Biochemist: The surface this nanobody covers is a patch of helix and adjoining loops on an HTH luxR-type domain-containing protein from Alphaproteobacteria.

The target's sequence is MSSTHRLTVACLDALGGAGFAPALEALAEATGARQLMVFEIGATGARCLMSRNYAAPGMAEILAAEYLNGWFRRDPLLPALRRLAPGRRRVLRVRPDTAGMAADYRRIFFDAPGLAGKTAVLCAGTGRRLIVNLYEAEDGAIDADLADLLALLVARHFEAAPVDRYAALSGLSARERDVCLGILAGQTADAIAHDMGLSAATVTTYRKRAYLKLGLTSRSALFALCRAGD

The starting binder's is QVQLVESGGGLVQPGGSLRLSCAASGFTFSDYIMYWVRQPPGKGLEWVSGITSDGNKQIYADSVEGRFTIIRDNDKKMVYLQMTSLKTEDTAVYYCAKGFYKPGGDPSGYEGQGTQVTVSS

This is the structural model for those sequences.
Amino acid sequence: MSSTHRLTVACLDALGGAGFAPALEALAEATGARQLMVFEIGATGARCLMSRNYAAPGMAEILAAEYLNGWFRRDPLLPALRRLAPGRRRVLRVRPDTAGMAADYRRIFFDAPGLAGKTAVLCAGTGRRLIVNLYEAEDGAIDADLADLLALLVARHFEAAPVDRYAALSGLSARERDVCLGILAGQTADAIAHDMGLSAATVTTYRKRAYLKLGLTSRSALFALCRAGD
Amino acid sequence: QVQLVESGGGLVQPGGSLRLSCAASGFTFSDYIMYWVRQPPGKGLEWVSGITSDGNKQIYADSVEGRFTIIRDNDKKMVYLQMTSLKTEDTAVYYCAKGFYKPGGDPSGYEGQGTQVTVSS
């Protein structure tokens, strides 16, 4: 109880900033989830806003990339998400055999990564629709009220931050993206390190990796990149 | 029956290069994400790299990024791992896999026998 309370407070304190993702990932892990995925679904496409697999750190990013490469159109939750009234959330449990899920979708996104099912929260905001997914490795229920709370924190966070910043950074690892978000929020390396529970040297390492992946040589180039998506 | 056959391992000095191959059969290869995992001596399995079904996105573990490249050829049903700037800590049995990974787990659940890479001066 006290760890869930502390993690919720940490998410609230960090809304819109660099510290949110690690705090939310810790809260999602505390639910018992094996994997966290947050997708935004638009009229013609999808974006991955957050991804984390607690057993295999790189797996969530590759699965998210596969999902965004057309498989999101086969997601059985899309009709329910599109019908959801603005301002509402809906918690759903999804099992591969009970959801009417296509066999190839099930094999790629559940069987191959060893995921037995998920608790999903559909979120309809003003002009933005999210699916917050908490995946289960074994038979076991994730608390629906905690899943709903987690999804509310996600929705509030992305209302506080421009969507285009996340789109420009979609090719980065979670750590690299969080460092860049801190830089874009005007935080020093020390402040980012404090918020992320890392050393300043480690933050510098992630920044260098991020800049290499993005083809950038300066902070001003990072700001220009994220404004250009506007 | 799913089969994955790894090859291309061997003994190499630090700083050297190797290219691992994985031949796949018994499933629709182009529908699957493919992975490389490894088991260092006396340790559990570690994820190394993954590649999307169309080959357009690759992800690497931090310890190998910039040194290793994963490639797939869907027509030939092959996955490759090009390794450069090899270090002694890269010594392991390397396995390819079509999506299953269990950290710290026993490699007996993988389809192939793996291929040994030994980096030693």

Numbering each chain sequentially, not by an antibody scheme, where do they meet?

Structural biologist: Mainly along target residues A55 to N69, and at A112. All structures and binding outcomes here are computed predictions, not measurements.

Biochemist: Binder T52 rests on target I62 and A65, and binder Y101 on target A56 and M59. Would T52→N with Y101→F be an upgrade?

Structural biologist: No, a large predicted downgrade. The binder has no reliable placement, so contacts can't explain the loss.

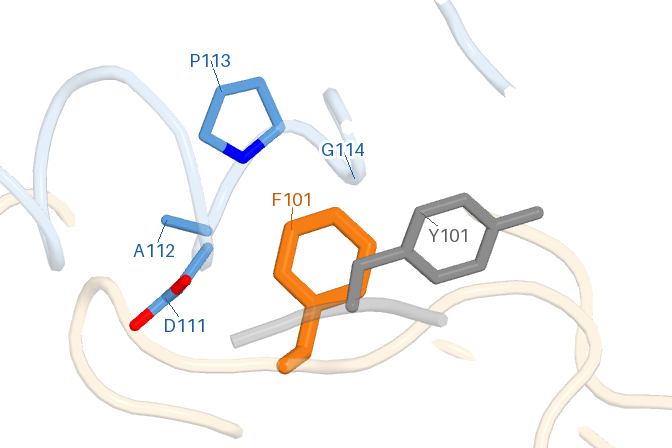
Y101→F near target D111 to G114, with the old binder overlaid on the new pose, the old side chain gray, the new orange and target residues blue. Here and below, any dashes link polar atoms that lie close in one sampled model; the text goes by what most predictions agree on, which may be fewer bonds.

Biochemist: Consider Y101→W with G50→M, at a glycine that grazes target I62. Does that raise, lower or preserve binding?

Structural biologist: It lowers predicted binding sharply and leaves the pose uncertain. Both side chains grow, so crowding is possible.

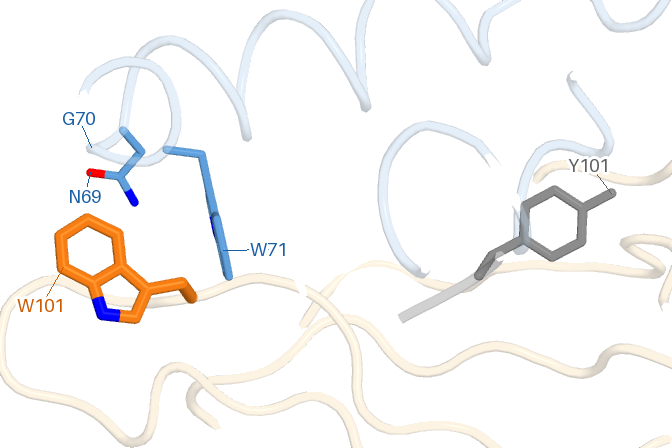
Y101→W near target N69, G70 and W71, with the old binder overlaid.

Biochemist: Binder I51 also just brushes target I62. Is binding better after G50→H and I51→L?

Structural biologist: No, it's predicted to be far worse, with no dependable pose. Position 50 may lack room for a large side chain, though neither replacement comes alone.

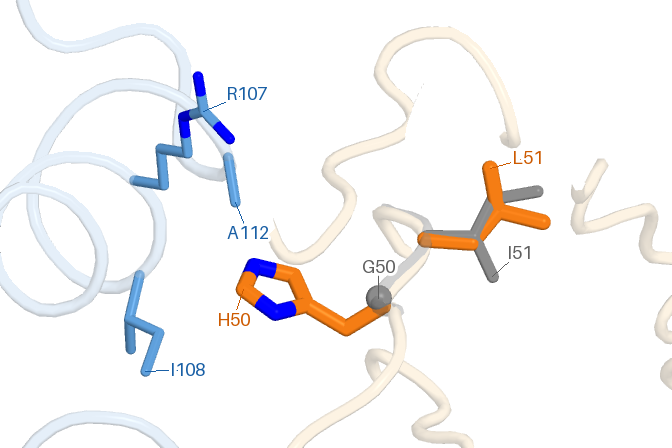
G50→H and I51→L near target R107, I108 and A112, with the old binder overlaid.

Biochemist: Suppose Y101→F comes with T52→F, replacing the threonine against target I62 and A65. An upgrade?

Structural biologist: No, a predicted downgrade. The placement is too doubtful to say whether the added ring or a missing hydroxyl matters.

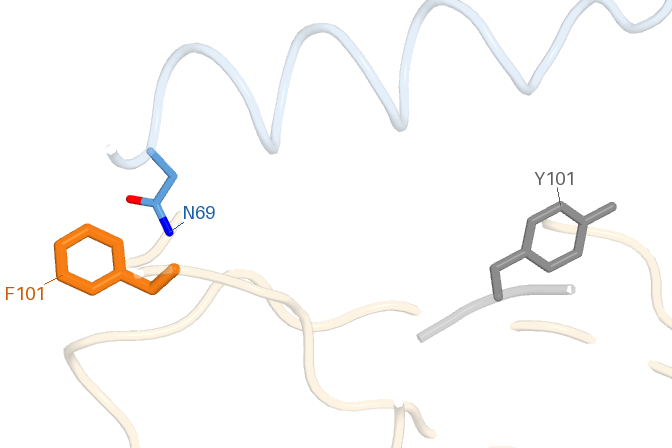
Y101→F near target N69, with the old binder overlaid.

Biochemist: Binder S53 makes hydrogen bonds to target E66, including through its backbone. What do T52→L and S53→Y do to binding?

Structural biologist: They lower it greatly in the prediction, and no clear pose emerges. Larger side chains may prevent the close approach those bonds need.

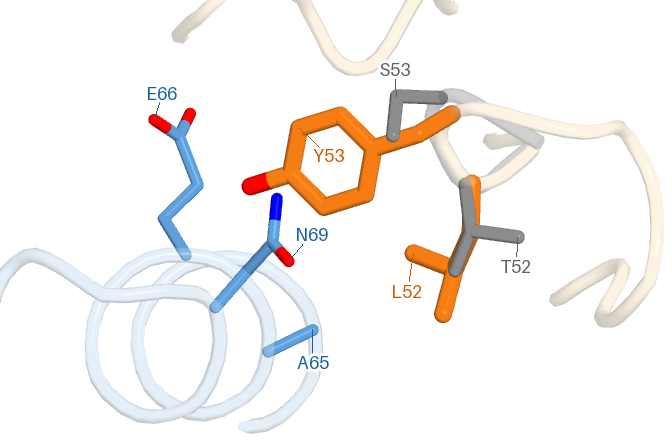
T52→L and S53→Y near target A65, E66 and N69, with the old binder overlaid.

Biochemist: Binder I59 lies against target G58, E61 and I62. Is binding better after I59→M and Y101→A?

Structural biologist: No, it's computed to be worse, and the pose is unsettled. Alanine removes the ring covering target A56 and M59, but the methionine could also contribute.

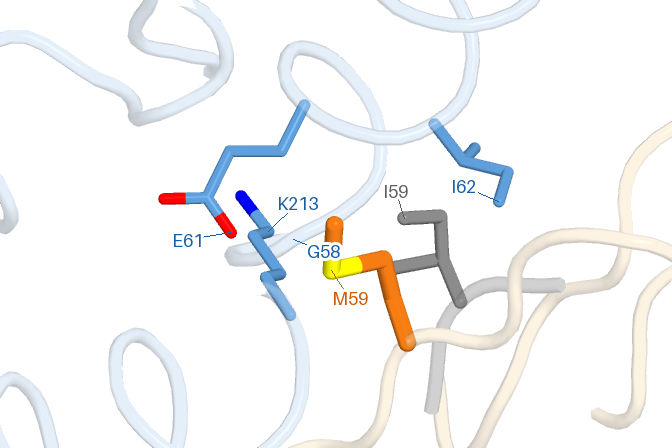
I59→M near target G58, E61, I62 and K213.

Biochemist: Binder Y35 sits on target M59 and I62. Would swapping in Y35→R and I59→H be an upgrade?

Structural biologist: No, a steep predicted downgrade, without a trustworthy pose. Arginine's charge probably suits those nonpolar neighbours poorly, though its effect isn't isolated.

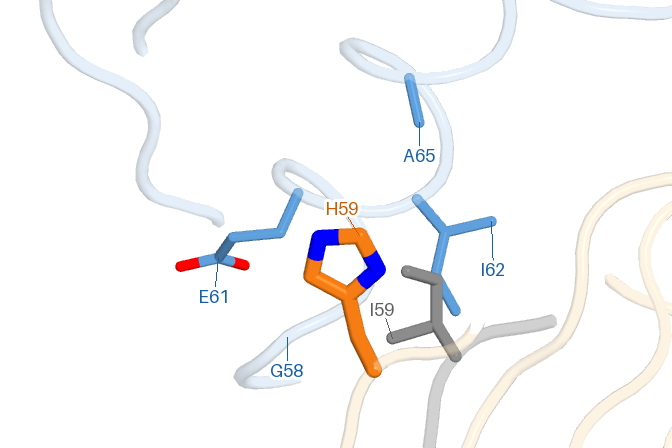
I59→H near target G58, E61, I62 and A65.

Biochemist: Consider T52→H and I59→T, replacing two residues that touch target I62. Is binding raised, lowered or preserved?

Structural biologist: Modelled binding is much lower, and the placement is unreliable. A bulkier residue at 52 and a smaller, more polar one at 59 may spoil the fit around that isoleucine.

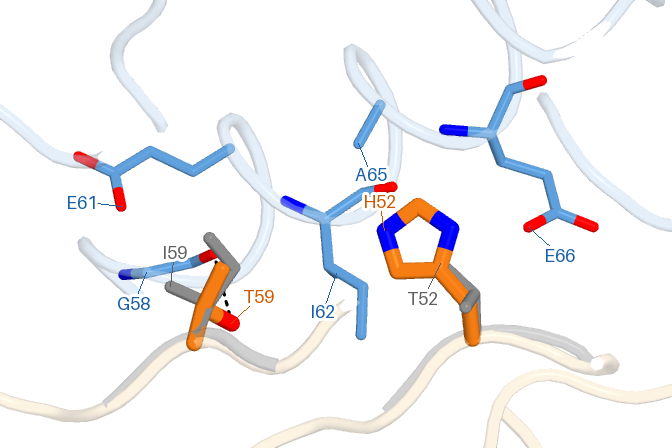
I59→T and T52→H near target G58, E61, I62, A65 and E66, with the old binder overlaid.

Biochemist: Take Y35→F, over target M59 and I62, plus K57→H, where the lysine leans on target A65. Is binding better, or not?

Structural biologist: Predicted binding is better, yes, and this mutant becomes the working design. Both new residues keep their predecessors' partners. Binder Y101 gains packing and a hydrogen bond to the backbone at target P57, and binder P103 reaches target A56. Dropping the hydroxyl may suit the greasy target M59 and I62, but either edit could be responsible.

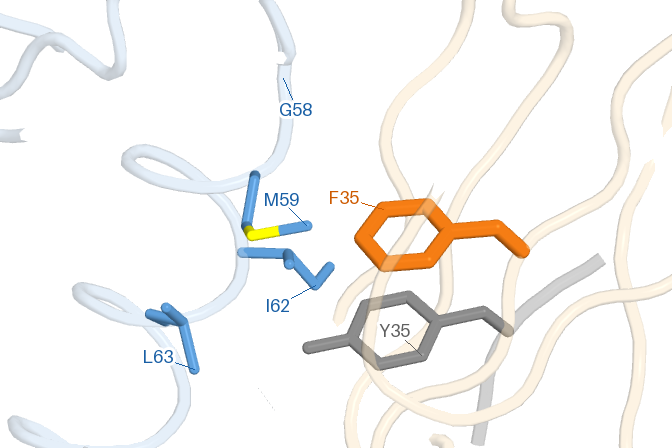
Y35→F near target G58, M59, I62 and L63.

Biochemist: Binder I59 covers target G58, E61 and I62, while binder G99 hardly reaches target A112. Would I59→R with G99→R be an upgrade?

Structural biologist: Yes, a large predicted upgrade, so both edits join the working design. R59 keeps the same partners, and R99 settles against target A112. The pose shifts: binder F35 trades target I62 for A112, and binder W47 gains target A56 and M59, while binder I33 leaves target L63 and binder T52 leaves target A65. Positive charge may suit a surface bearing E61 and D111, though neither arginine shows a salt bridge, and their effects can't be separated.

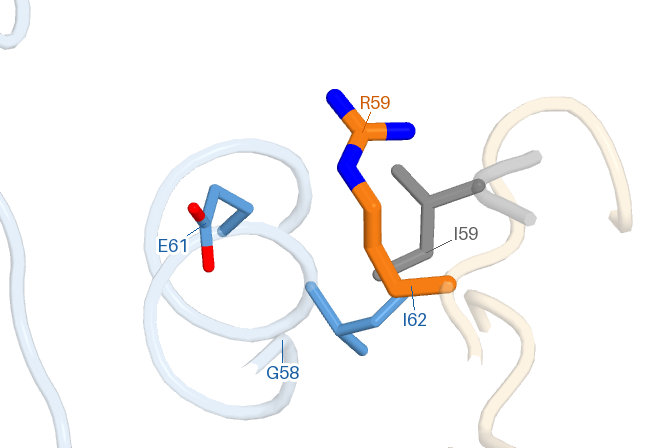
I59→R near target G58, E61 and I62.

Biochemist: Binder T52 still touches target I62, and binder D54 hydrogen-bonds to target N69. With T52→D and D54→S, does binding rise, fall or hold?

Structural biologist: It's predicted to fall. D52 puts a negative charge near target E66, and S54 has no lasting contact. Repulsion and the missing hydrogen bond could both contribute.

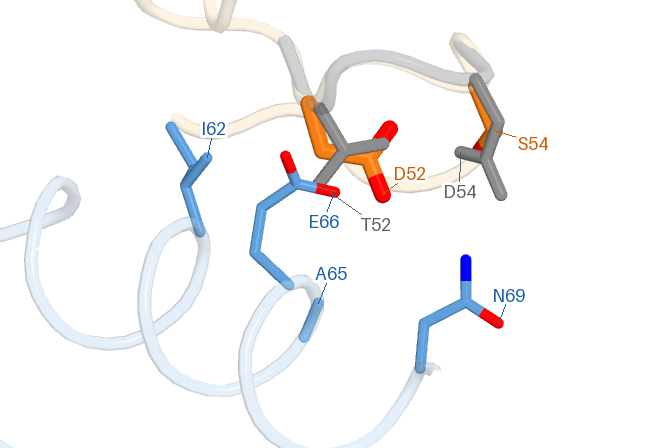
T52→D and D54→S near target I62, A65, E66 and N69.

Biochemist: Binder Y32 rests against target R107, and binder R59 against target G58, E61 and I62. Is binding better after Y32→H and R59→I?

Structural biologist: No, it's computed to be far worse. H32 keeps target R107 and adds a hydrogen bond to it, and I59 keeps the arginine's partners. Binder E65 gains target T205 and a salt bridge to R209, but binder F35 loses target A112 and binder W47 loses target M59. Those two contacts arrive with the arginines, so R59 may help hold that pose, though H32 could share the blame.

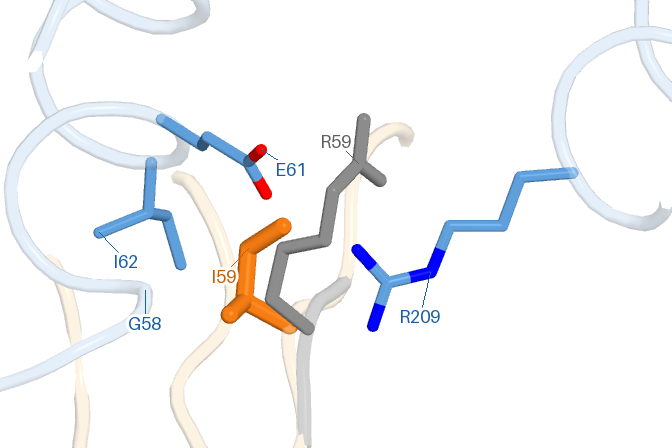
R59→I near target G58, E61, I62 and R209, with the old binder overlaid.

Biochemist: Binder D31 hydrogen-bonds through its backbone to target R107, and binder F35 lies on target M59 and A112. Would D31→W with F35→S be an upgrade?

Structural biologist: No, a large predicted downgrade. W31 only skims target E66, W71 and I108, and S35 holds no steady contact. The binder moves, its W47 losing target M59 and its F100 trading target A56 for I62. Serine probably leaves a gap where the ring sat, and the lost hydrogen bond may matter too.

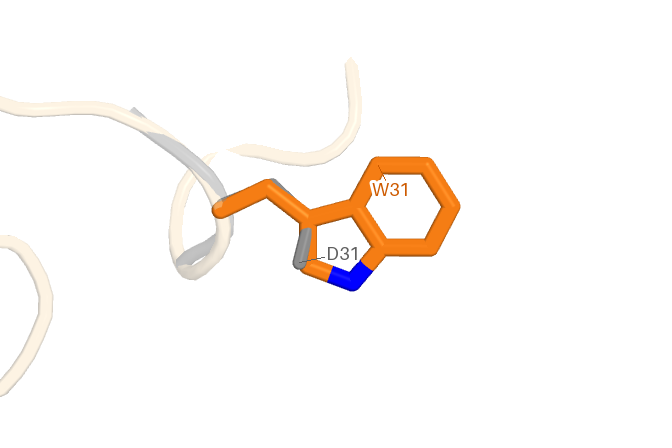
D31→W with the old binder overlaid, and no target residue close enough to draw.

Biochemist: Consider T52→F and H57→L, where the old residues touch target I62 and A65 respectively. What happens to binding?

Structural biologist: It drops steeply in the prediction. F52 lies on target A65 and E66, L57 on target I62, and binder R99 gains target D111. However, binder S53 loses its backbone hydrogen bond to target E66, and binder D54 its bond to target N69. The ring may wedge that loop away, in keeping with the other bulky replacements at 52.

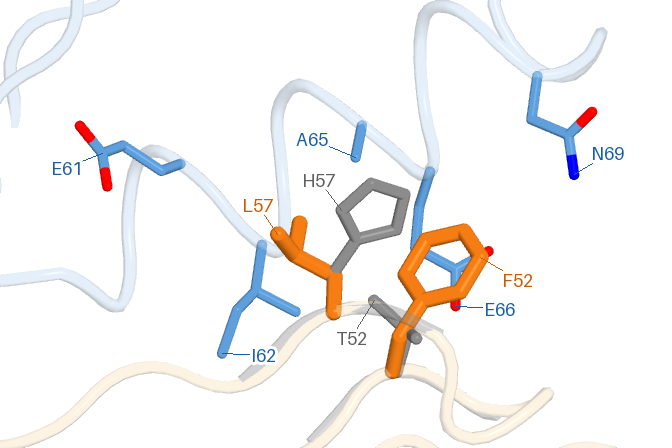
T52→F and H57→L near target E61, I62, A65, E66 and N69, with the old binder overlaid.

Biochemist: Binder S53 bonds to target E66. Binder F100 covers target A56 and M59 and makes backbone-to-backbone hydrogen bonds with A112 and G114. Is binding better after S53→I and F100→D?

Structural biologist: No, it's expected to be far worse, with no convincing pose. Losing the serine's hydroxyl or putting a charge on a nonpolar patch could each explain it.

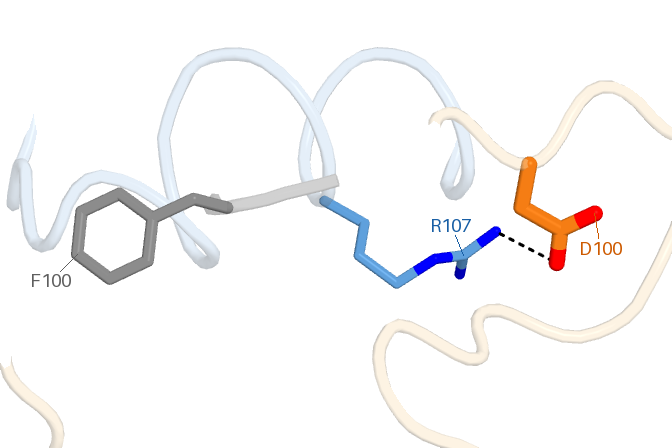
F100→D near target R107, with the old binder overlaid.

Biochemist: Which design is best overall?

Structural biologist: The working design, carrying Y35→F, K57→H, I59→R and G99→R. It's predicted to bind far better than the start, with a confidently modelled interface.

Its sequence is QVQLVESGGGLVQPGGSLRLSCAASGFTFSDYIMFWVRQPPGKGLEWVSGITSDGNHQRYADSVEGRFTIIRDNDKKMVYLQMTSLKTEDTAVYYCAKRFYKPGGDPSGYEGQGTQVTVSS

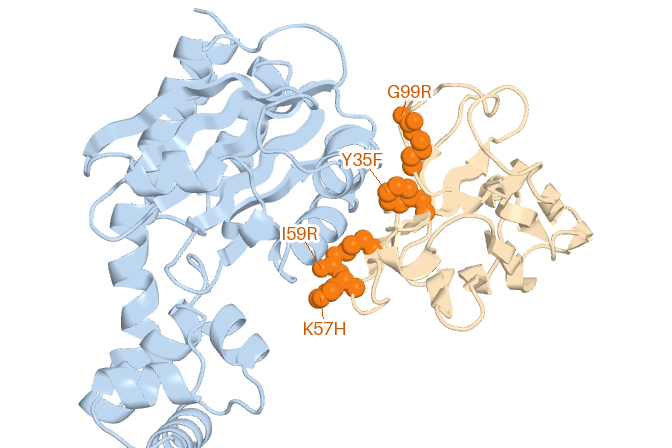
The whole final complex, with the target pale blue, the binder pale orange and side chains that differ from the start as orange spheres.

Biochemist: So what does this target want from a binder?

Structural biologist: The predictions favor aromatic rings at binder 35, 47 and 100 around target M59, and arginines at binder 59 and 99, against the E61 and I62 helix and the A112 loop of the target. They favor keeping binder T52, S53 and D54 small and polar, preserving hydrogen bonds to target E66 and N69, with binder H57 on target A65. The backbone of binder D31 holds target R107, and that of binder F100 holds target A112 and G114.

They disfavor bulk at binder 50, 52 and 53, negative charge at 52, losing the ring at 35 or 100, and replacing Y101. Every mutant pairs two edits, so each single-position preference remains an inference.